Engineer: The target is a phage protein, possibly one domain of it: MTDYKQRFIEEYKQLKDRVQKLQRTLDRHHAGTLGFTPDCPIELLSKQLLTMIDYKNILEERAEIEHIELAH

The starting binder is a nanobody: QVQLQESGGGLVQAGGSLRLSCAASGRISKIYQDGWYRQAPGKERELVATISRRGIPDYADSVRGRFTIARDNAKNTVYLQMNSLNPEDTAVYYCNAYLRDSDGKFPDEYWGQGTQVTVSS

Predicted starting complex, target first:
Amino acid sequence: MTDYKQRFIEEYKQLKDRVQKLQRTLDRHHAGTLGFTPDCPIELLSKQLLTMIDYKNILEERAEIEHIELAH
Amino acid sequence: QVQLQESGGGLVQAGGSLRLSCAASGRISKIYQDGWYRQAPGKERELVATISRRGIPDYADSVRGRFTIARDNAKNTVYLQMNSLNPEDTAVYYCNAYLRDSDGKFPDEYWGQGTQVTVSS
């Protein structure tokens, strides 16, 4: 596996992790179980989440084109 | 307006299987991600599985290898196949989607009403 492909896979894994963490923060906020109040407006964090999901979809499409196998 | 509806929940004995369905109705222009969450009594709602627009699944560690998420784009339906069920899987299961309806300019988040899964020992 080339260095480029290894860095691509690592970026994808990090993005997945960040998507899941931000989604959990927003879910807990909406349920009233988050232990703090975020400094940023919730609407901005929601926009960030949707943007990150779309970015993740783009990386998956690039991986298919470049024949990079993504780990689960 | 888009609506999500779960089905397929019920009572099953430990070691058994169930298949949940989440049907989306309404006019959808783009799907970004589908997922399943669950909430057991007295616990926070937790992520179970997601499936990306391109069909790549991801699973919580507690269900990996036992559960399978799949999407049928022709039916606008997402499935959760649950095998080797144990009592700790007992929860209300919710489907979730990030999608854009045909009238919307931006994607939004949608939730189903939930379906009960009860696993008896």

Where do they meet?

Analyst: On a mostly helical surface, where the target's hydrophobic L49, L50 and I53 lie between polar Q23 and D27 and an acidic stretch of D54, E60, E61 and E64. The binder's CDR3 covers the hydrophobic patch, while CDR1 and CDR2 face the acidic stretch. Numbering is sequential along each chain, not an antibody scheme. All structures and effects on binding here are computed estimates, not measurements.

Engineer: Is a candidate with Y to D at position 32 and S to N at position 52 a stronger binder than the start?

Analyst: No, it is predicted to be far weaker. Originally, binder Y32 rests against target D54 and binder S52 hydrogen-bonds to target E60. The candidate has no reliable pose. Aspartate may be repelled by target D54, but either mutation could be responsible.

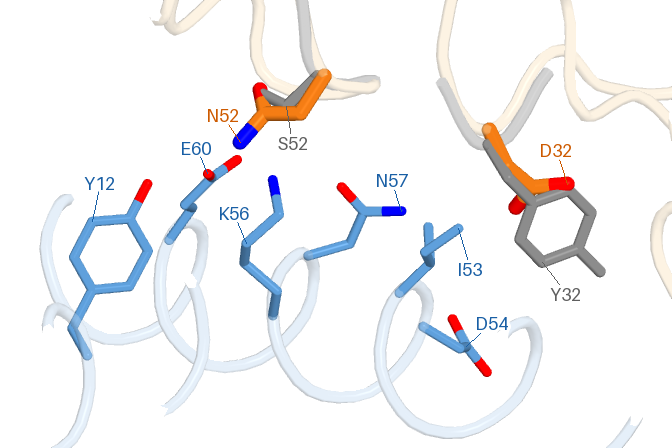
Y to D at position 32 and S to N at position 52, overlaid on the earlier pose, with old side chains gray, new ones orange and target residues, including D54, N57 and E60, blue. The close-ups each come from a single predicted structure, whose polar contacts are dashed; a bond that most other predictions lack is treated as absent in the text.

Engineer: How would Y to H at position 32 with R to K at position 54 fare?

Analyst: Likely worse than the start. Both replacements keep their predecessors' contacts, including the salt bridge from position 54 to target E64, so local contacts don't explain it. Elsewhere, binder D58 loses its bridge to target K16.

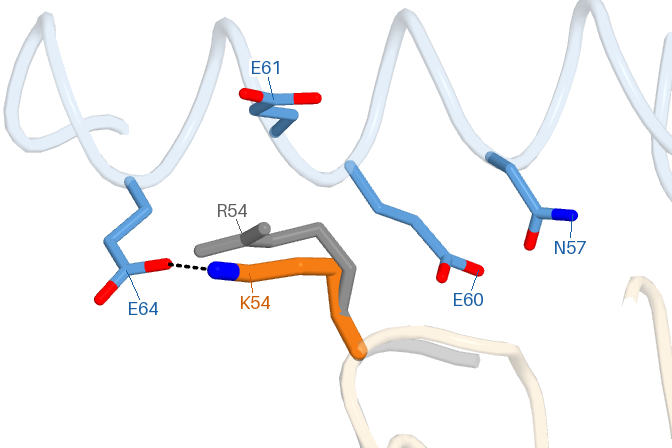
R to K at position 54, beside target E60, E61 and E64.

Engineer: Which way, if any, would P to D at position 107 with E to Q at position 109 move binding?

Analyst: Upward, by prediction, making this the current lead. Binder position 107 still touches target L50, while glutamine removes a negative charge near target D27. Binder K30 gains a salt bridge to target D54, and binder Y32 reaches target L50. This pair alone cannot show which mutation helps.

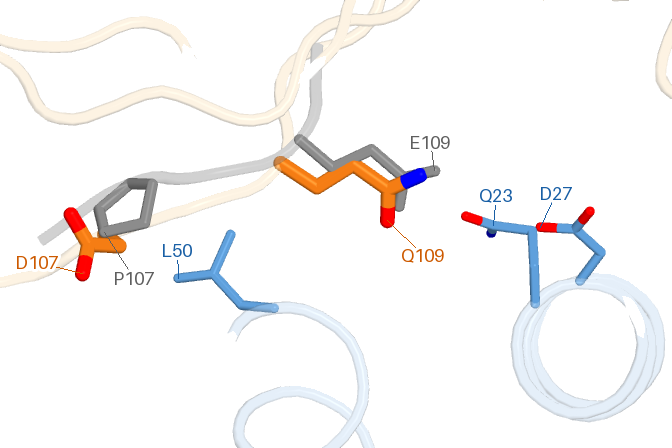
P to D at position 107 and E to Q at position 109, with target Q23, D27 and L50.

Engineer: What do R to K at position 54 and Y to H at position 98 do to complex formation?

Analyst: It is predicted to be strongly disfavoured, with no dependable pose. In the current lead, binder Y98 covers the hydrophobic patch and binder R54 pairs with target E64. Histidine may cover the patch poorly, though lysine could contribute.

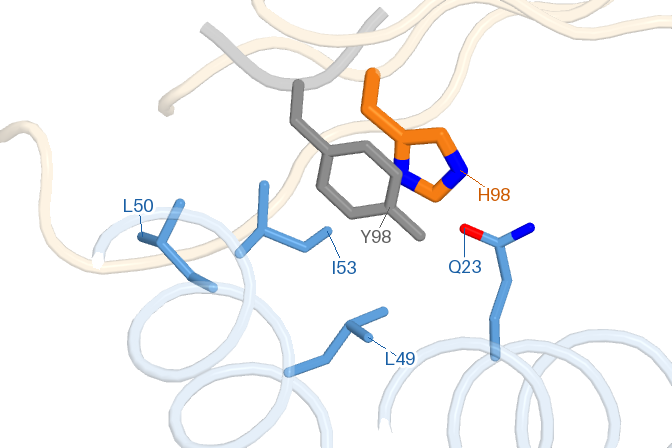
Y to H at position 98, with target L49, L50 and I53.

Engineer: Does Y in place of R at position 53 give a stronger binder?

Analyst: No, weaker in the prediction. Binder R53, in CDR2, forms a salt bridge with target D54 and lies against target N57, with a backbone hydrogen bond there too. Tyrosine only grazes N57.

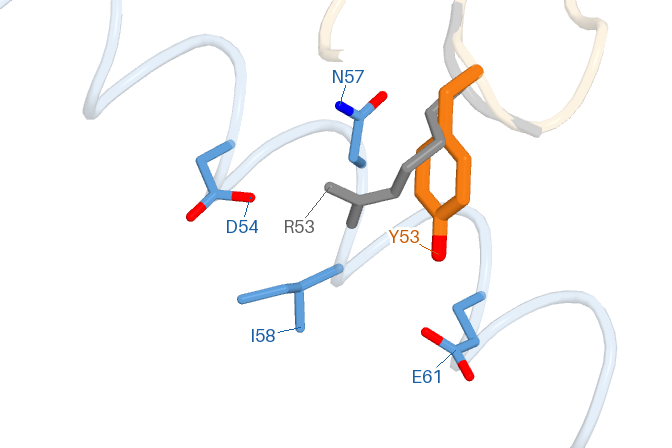
R to Y at position 53, near target D54, N57 and E61.

Engineer: How would the binder fare with R to F at position 53 and Y to D at position 98?

Analyst: Likely worse than the current lead. Phenylalanine hardly reaches target N57, and aspartate keeps target L50 and I53 but gives up L49. The binder's framework Y37 also loses hydrogen bonds to target Q23 and D27. The mutations' shares cannot be separated.

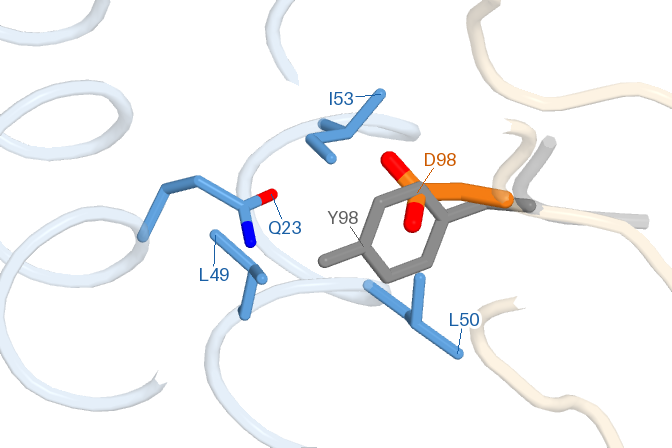
Y to D at position 98, with target Q23, L49, L50 and I53.

Engineer: Where would R to Y at position 53 plus D to M at position 107 move binding?

Analyst: Sharply downward, as modelled. Tyrosine again skims target N57. Methionine keeps contact with target L50, but binder K30, Y32 and Q33 each lose a contact. Since tyrosine alone costs less, methionine probably adds harm.

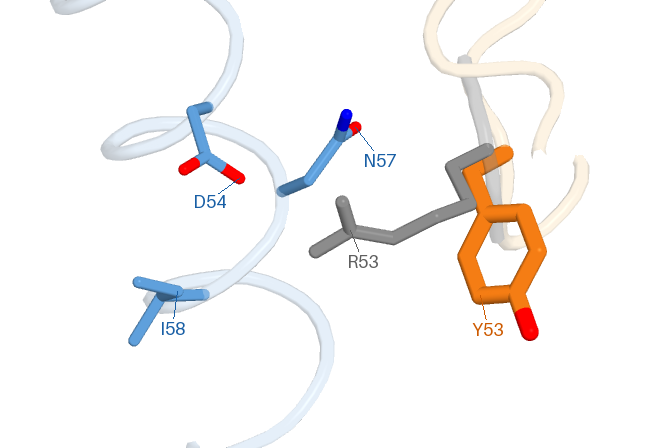
R to Y at position 53, with target D54, N57 and I58.

Engineer: What is expected for complex formation with S to D at position 52?

Analyst: It is predicted to be heavily disfavoured, and no trustworthy pose emerges. The binder's serine hydrogen-bonds to target E60, so aspartate plausibly replaces that bond with repulsion between two carboxylates.

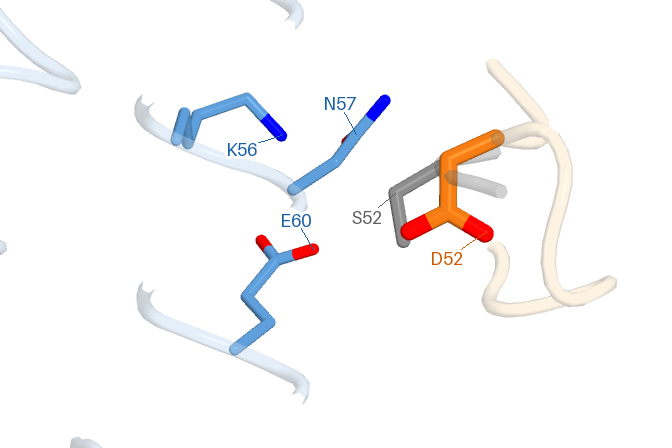
S to D at position 52, beside target K56, N57 and E60.

Engineer: Is the candidate with R to H at position 53 stronger?

Analyst: No, it is computed to be weaker. Histidine loses the bridge to target D54 and scarcely meets N57. Binder Y37 also lets go of target Q23 and D27, although binder Q109 picks up Q23. Rings seem to fit position 53 poorly.

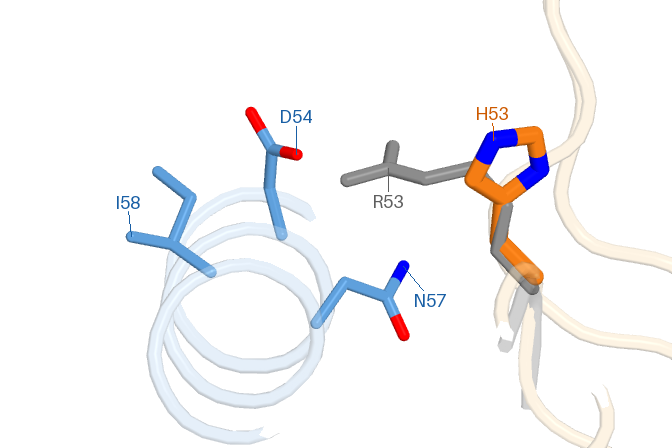
R to H at position 53, near target D54 and N57.

Engineer: How would R to K at position 53 with D to S at position 107 compare?

Analyst: Likely on par with the current lead, which stays. Lysine only brushes target N57, serine leaves target L50, and binder Q33 slips off target I53. The contacts don't explain why these losses are tolerated.

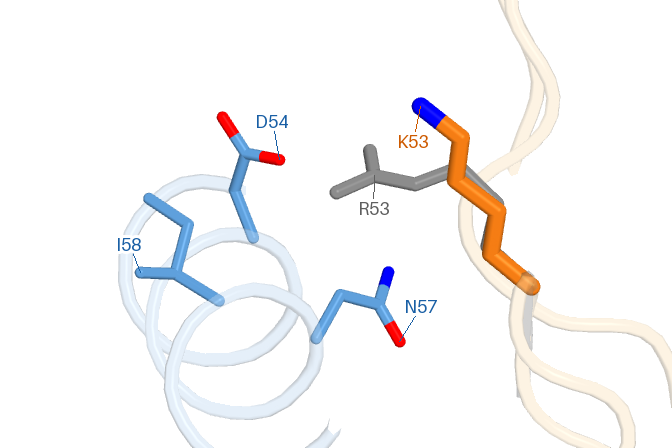
R to K at position 53, near target D54 and N57.

Engineer: In what direction would Y to L at position 32 with R to S at position 53 move binding?

Analyst: Downward, in the prediction. Leucine keeps target L50 and the backbone bond to N57 but loses D54. Serine hydrogen-bonds to target N57, while binder R100 takes over bridging to target D54.

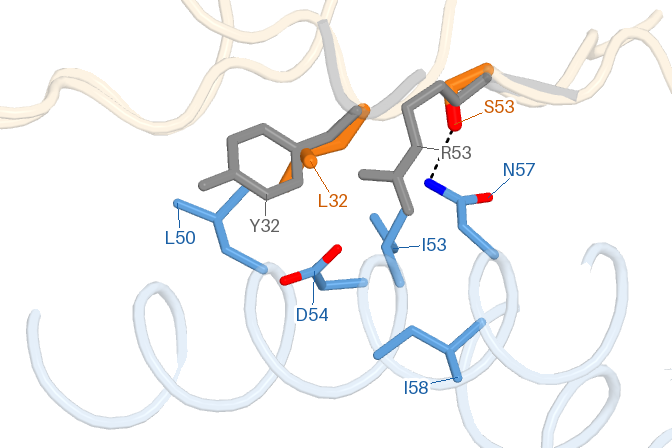
Y to L at position 32 and R to S at position 53, with target L50, D54 and N57.

Engineer: And complex formation with R to S at position 53 alone?

Analyst: Predicted to be about unaffected, so the current lead stays. Serine's hydrogen bond to target N57 apparently suffices without arginine's salt bridge. That points to leucine as the previous candidate's liability.

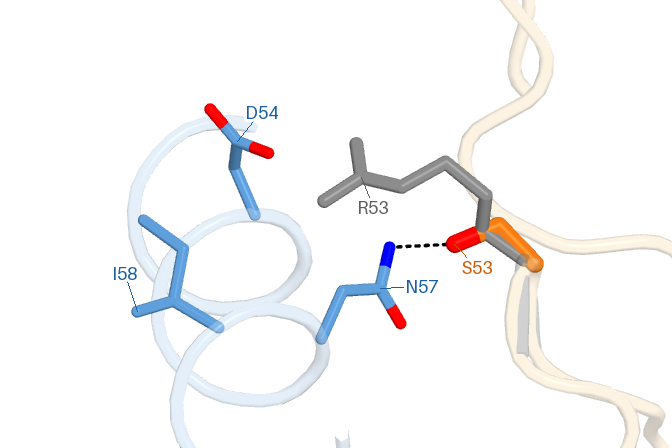
R to S at position 53, with target D54, N57 and I58.

Engineer: Do D to P at position 107 and D to E at position 108 make a stronger binder?

Analyst: No, a weaker one is predicted. Proline still touches target L50, and neither residue at 108 has a lasting contact. The links from binder K30 to target D54 and binder Y32 to target L50 disappear, suggesting that CDR3 influences how CDR1 sits.

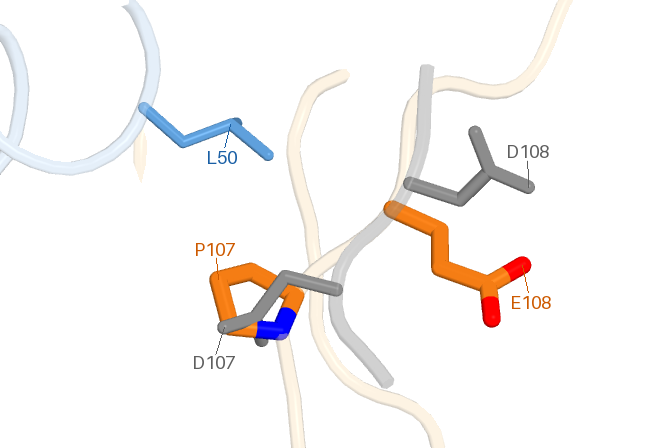
D to P at position 107 and D to E at position 108, with target L50.

Engineer: How would Q to E at position 109 fare?

Analyst: Likely level with the current lead, so glutamine stays. Glutamate sits near the like charge of target D27 but hydrogen-bonds to Q23, while binder Y37 loses both. The earlier paired gain therefore probably owes more to replacing proline at 107.

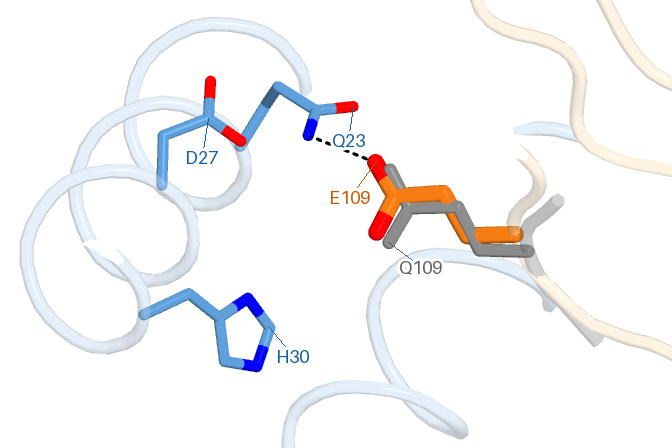
Q to E at position 109, near target Q23, D27 and H30.

Engineer: Which way would Y to W at position 98 move binding?

Analyst: Upward, as computed, and this becomes the current lead. Tryptophan retains target L49, L50 and I53 and adds a hydrogen bond to Q23. Its broader ring plausibly suits a hydrophobic patch with a polar edge. Binder L47 now meets target Q20, though binder K30's bridge and Y37's hydrogen bonds go.

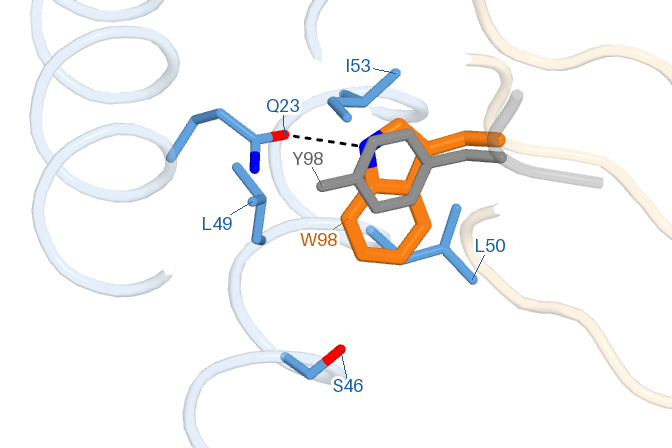
Y to W at position 98, with target Q23, L49, L50 and I53.

Engineer: What happens to complex formation with R to I at position 54 and D to E at position 107?

Analyst: It is predicted to be favoured, and both mutations join the current lead. Isoleucine gives up the bridge to target E64 but still lies against E60 and E61, and glutamate keeps target L50. Binder R53 gains a bridge to target E61, which may compensate. Neither mutation can be credited alone.

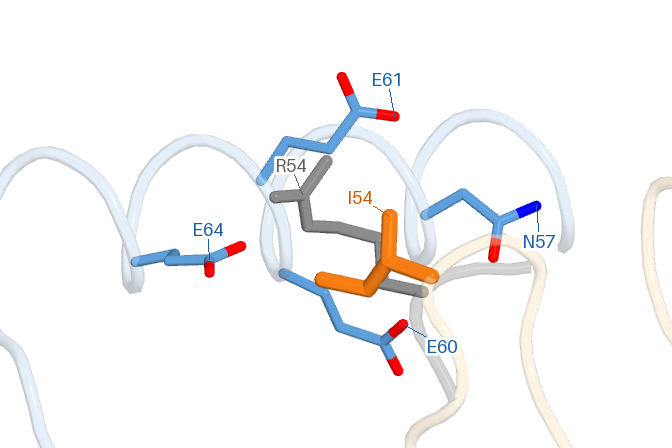
R to I at position 54, beside target E60, E61 and E64.

Engineer: Is the candidate with Q to V at position 33 stronger?

Analyst: No, it is predicted to be much weaker. Binder Q33 rests on target I53, whereas valine finds no stable partner. The pose shifts and binder Y32 loses target L50, D54 and N57, so glutamine's reach may help seat CDR1.

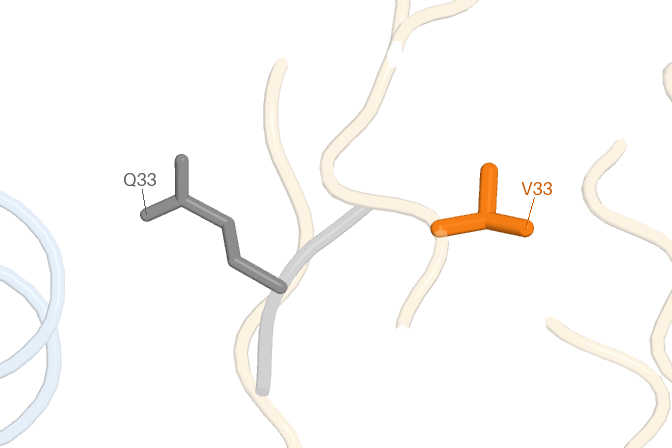
Q to V at position 33, with the old binder overlaid on the new pose.

Engineer: Which design comes out best overall?

Analyst: The one carrying R to I at position 54, Y to W at position 98, P to E at position 107 and E to Q at position 109. It has a confidently modelled interface and is predicted to bind far better than the start: QVQLQESGGGLVQAGGSLRLSCAASGRISKIYQDGWYRQAPGKERELVATISRIGIPDYADSVRGRFTIARDNAKNTVYLQMNSLNPEDTAVYYCNAWLRDSDGKFEDQYWGQGTQVTVSS

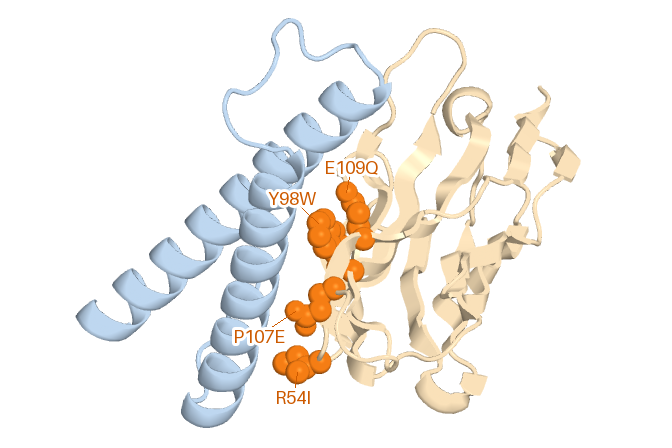
The final complex, with the target pale blue, the binder pale orange and side chains that differ from the start as orange spheres.

Engineer: What does this target want from a binder?

Analyst: The predictions favour a large aromatic at binder position 98, preferably tryptophan, over target L49, L50 and I53, with binder Y32 and Q33 alongside. They favour small, neutral serine at 52 facing target E60. Binder position 53 accepts arginine or serine against target N57, and 54 can be isoleucine, at least together with glutamate at 107. Polar or acidic residues appear to suit 107.

They argue against aspartate at 52, rings at 53 and valine at 33. Less certainly, because the evidence comes from paired mutations, they discourage smaller side chains at 32 or 98 and proline or methionine at 107.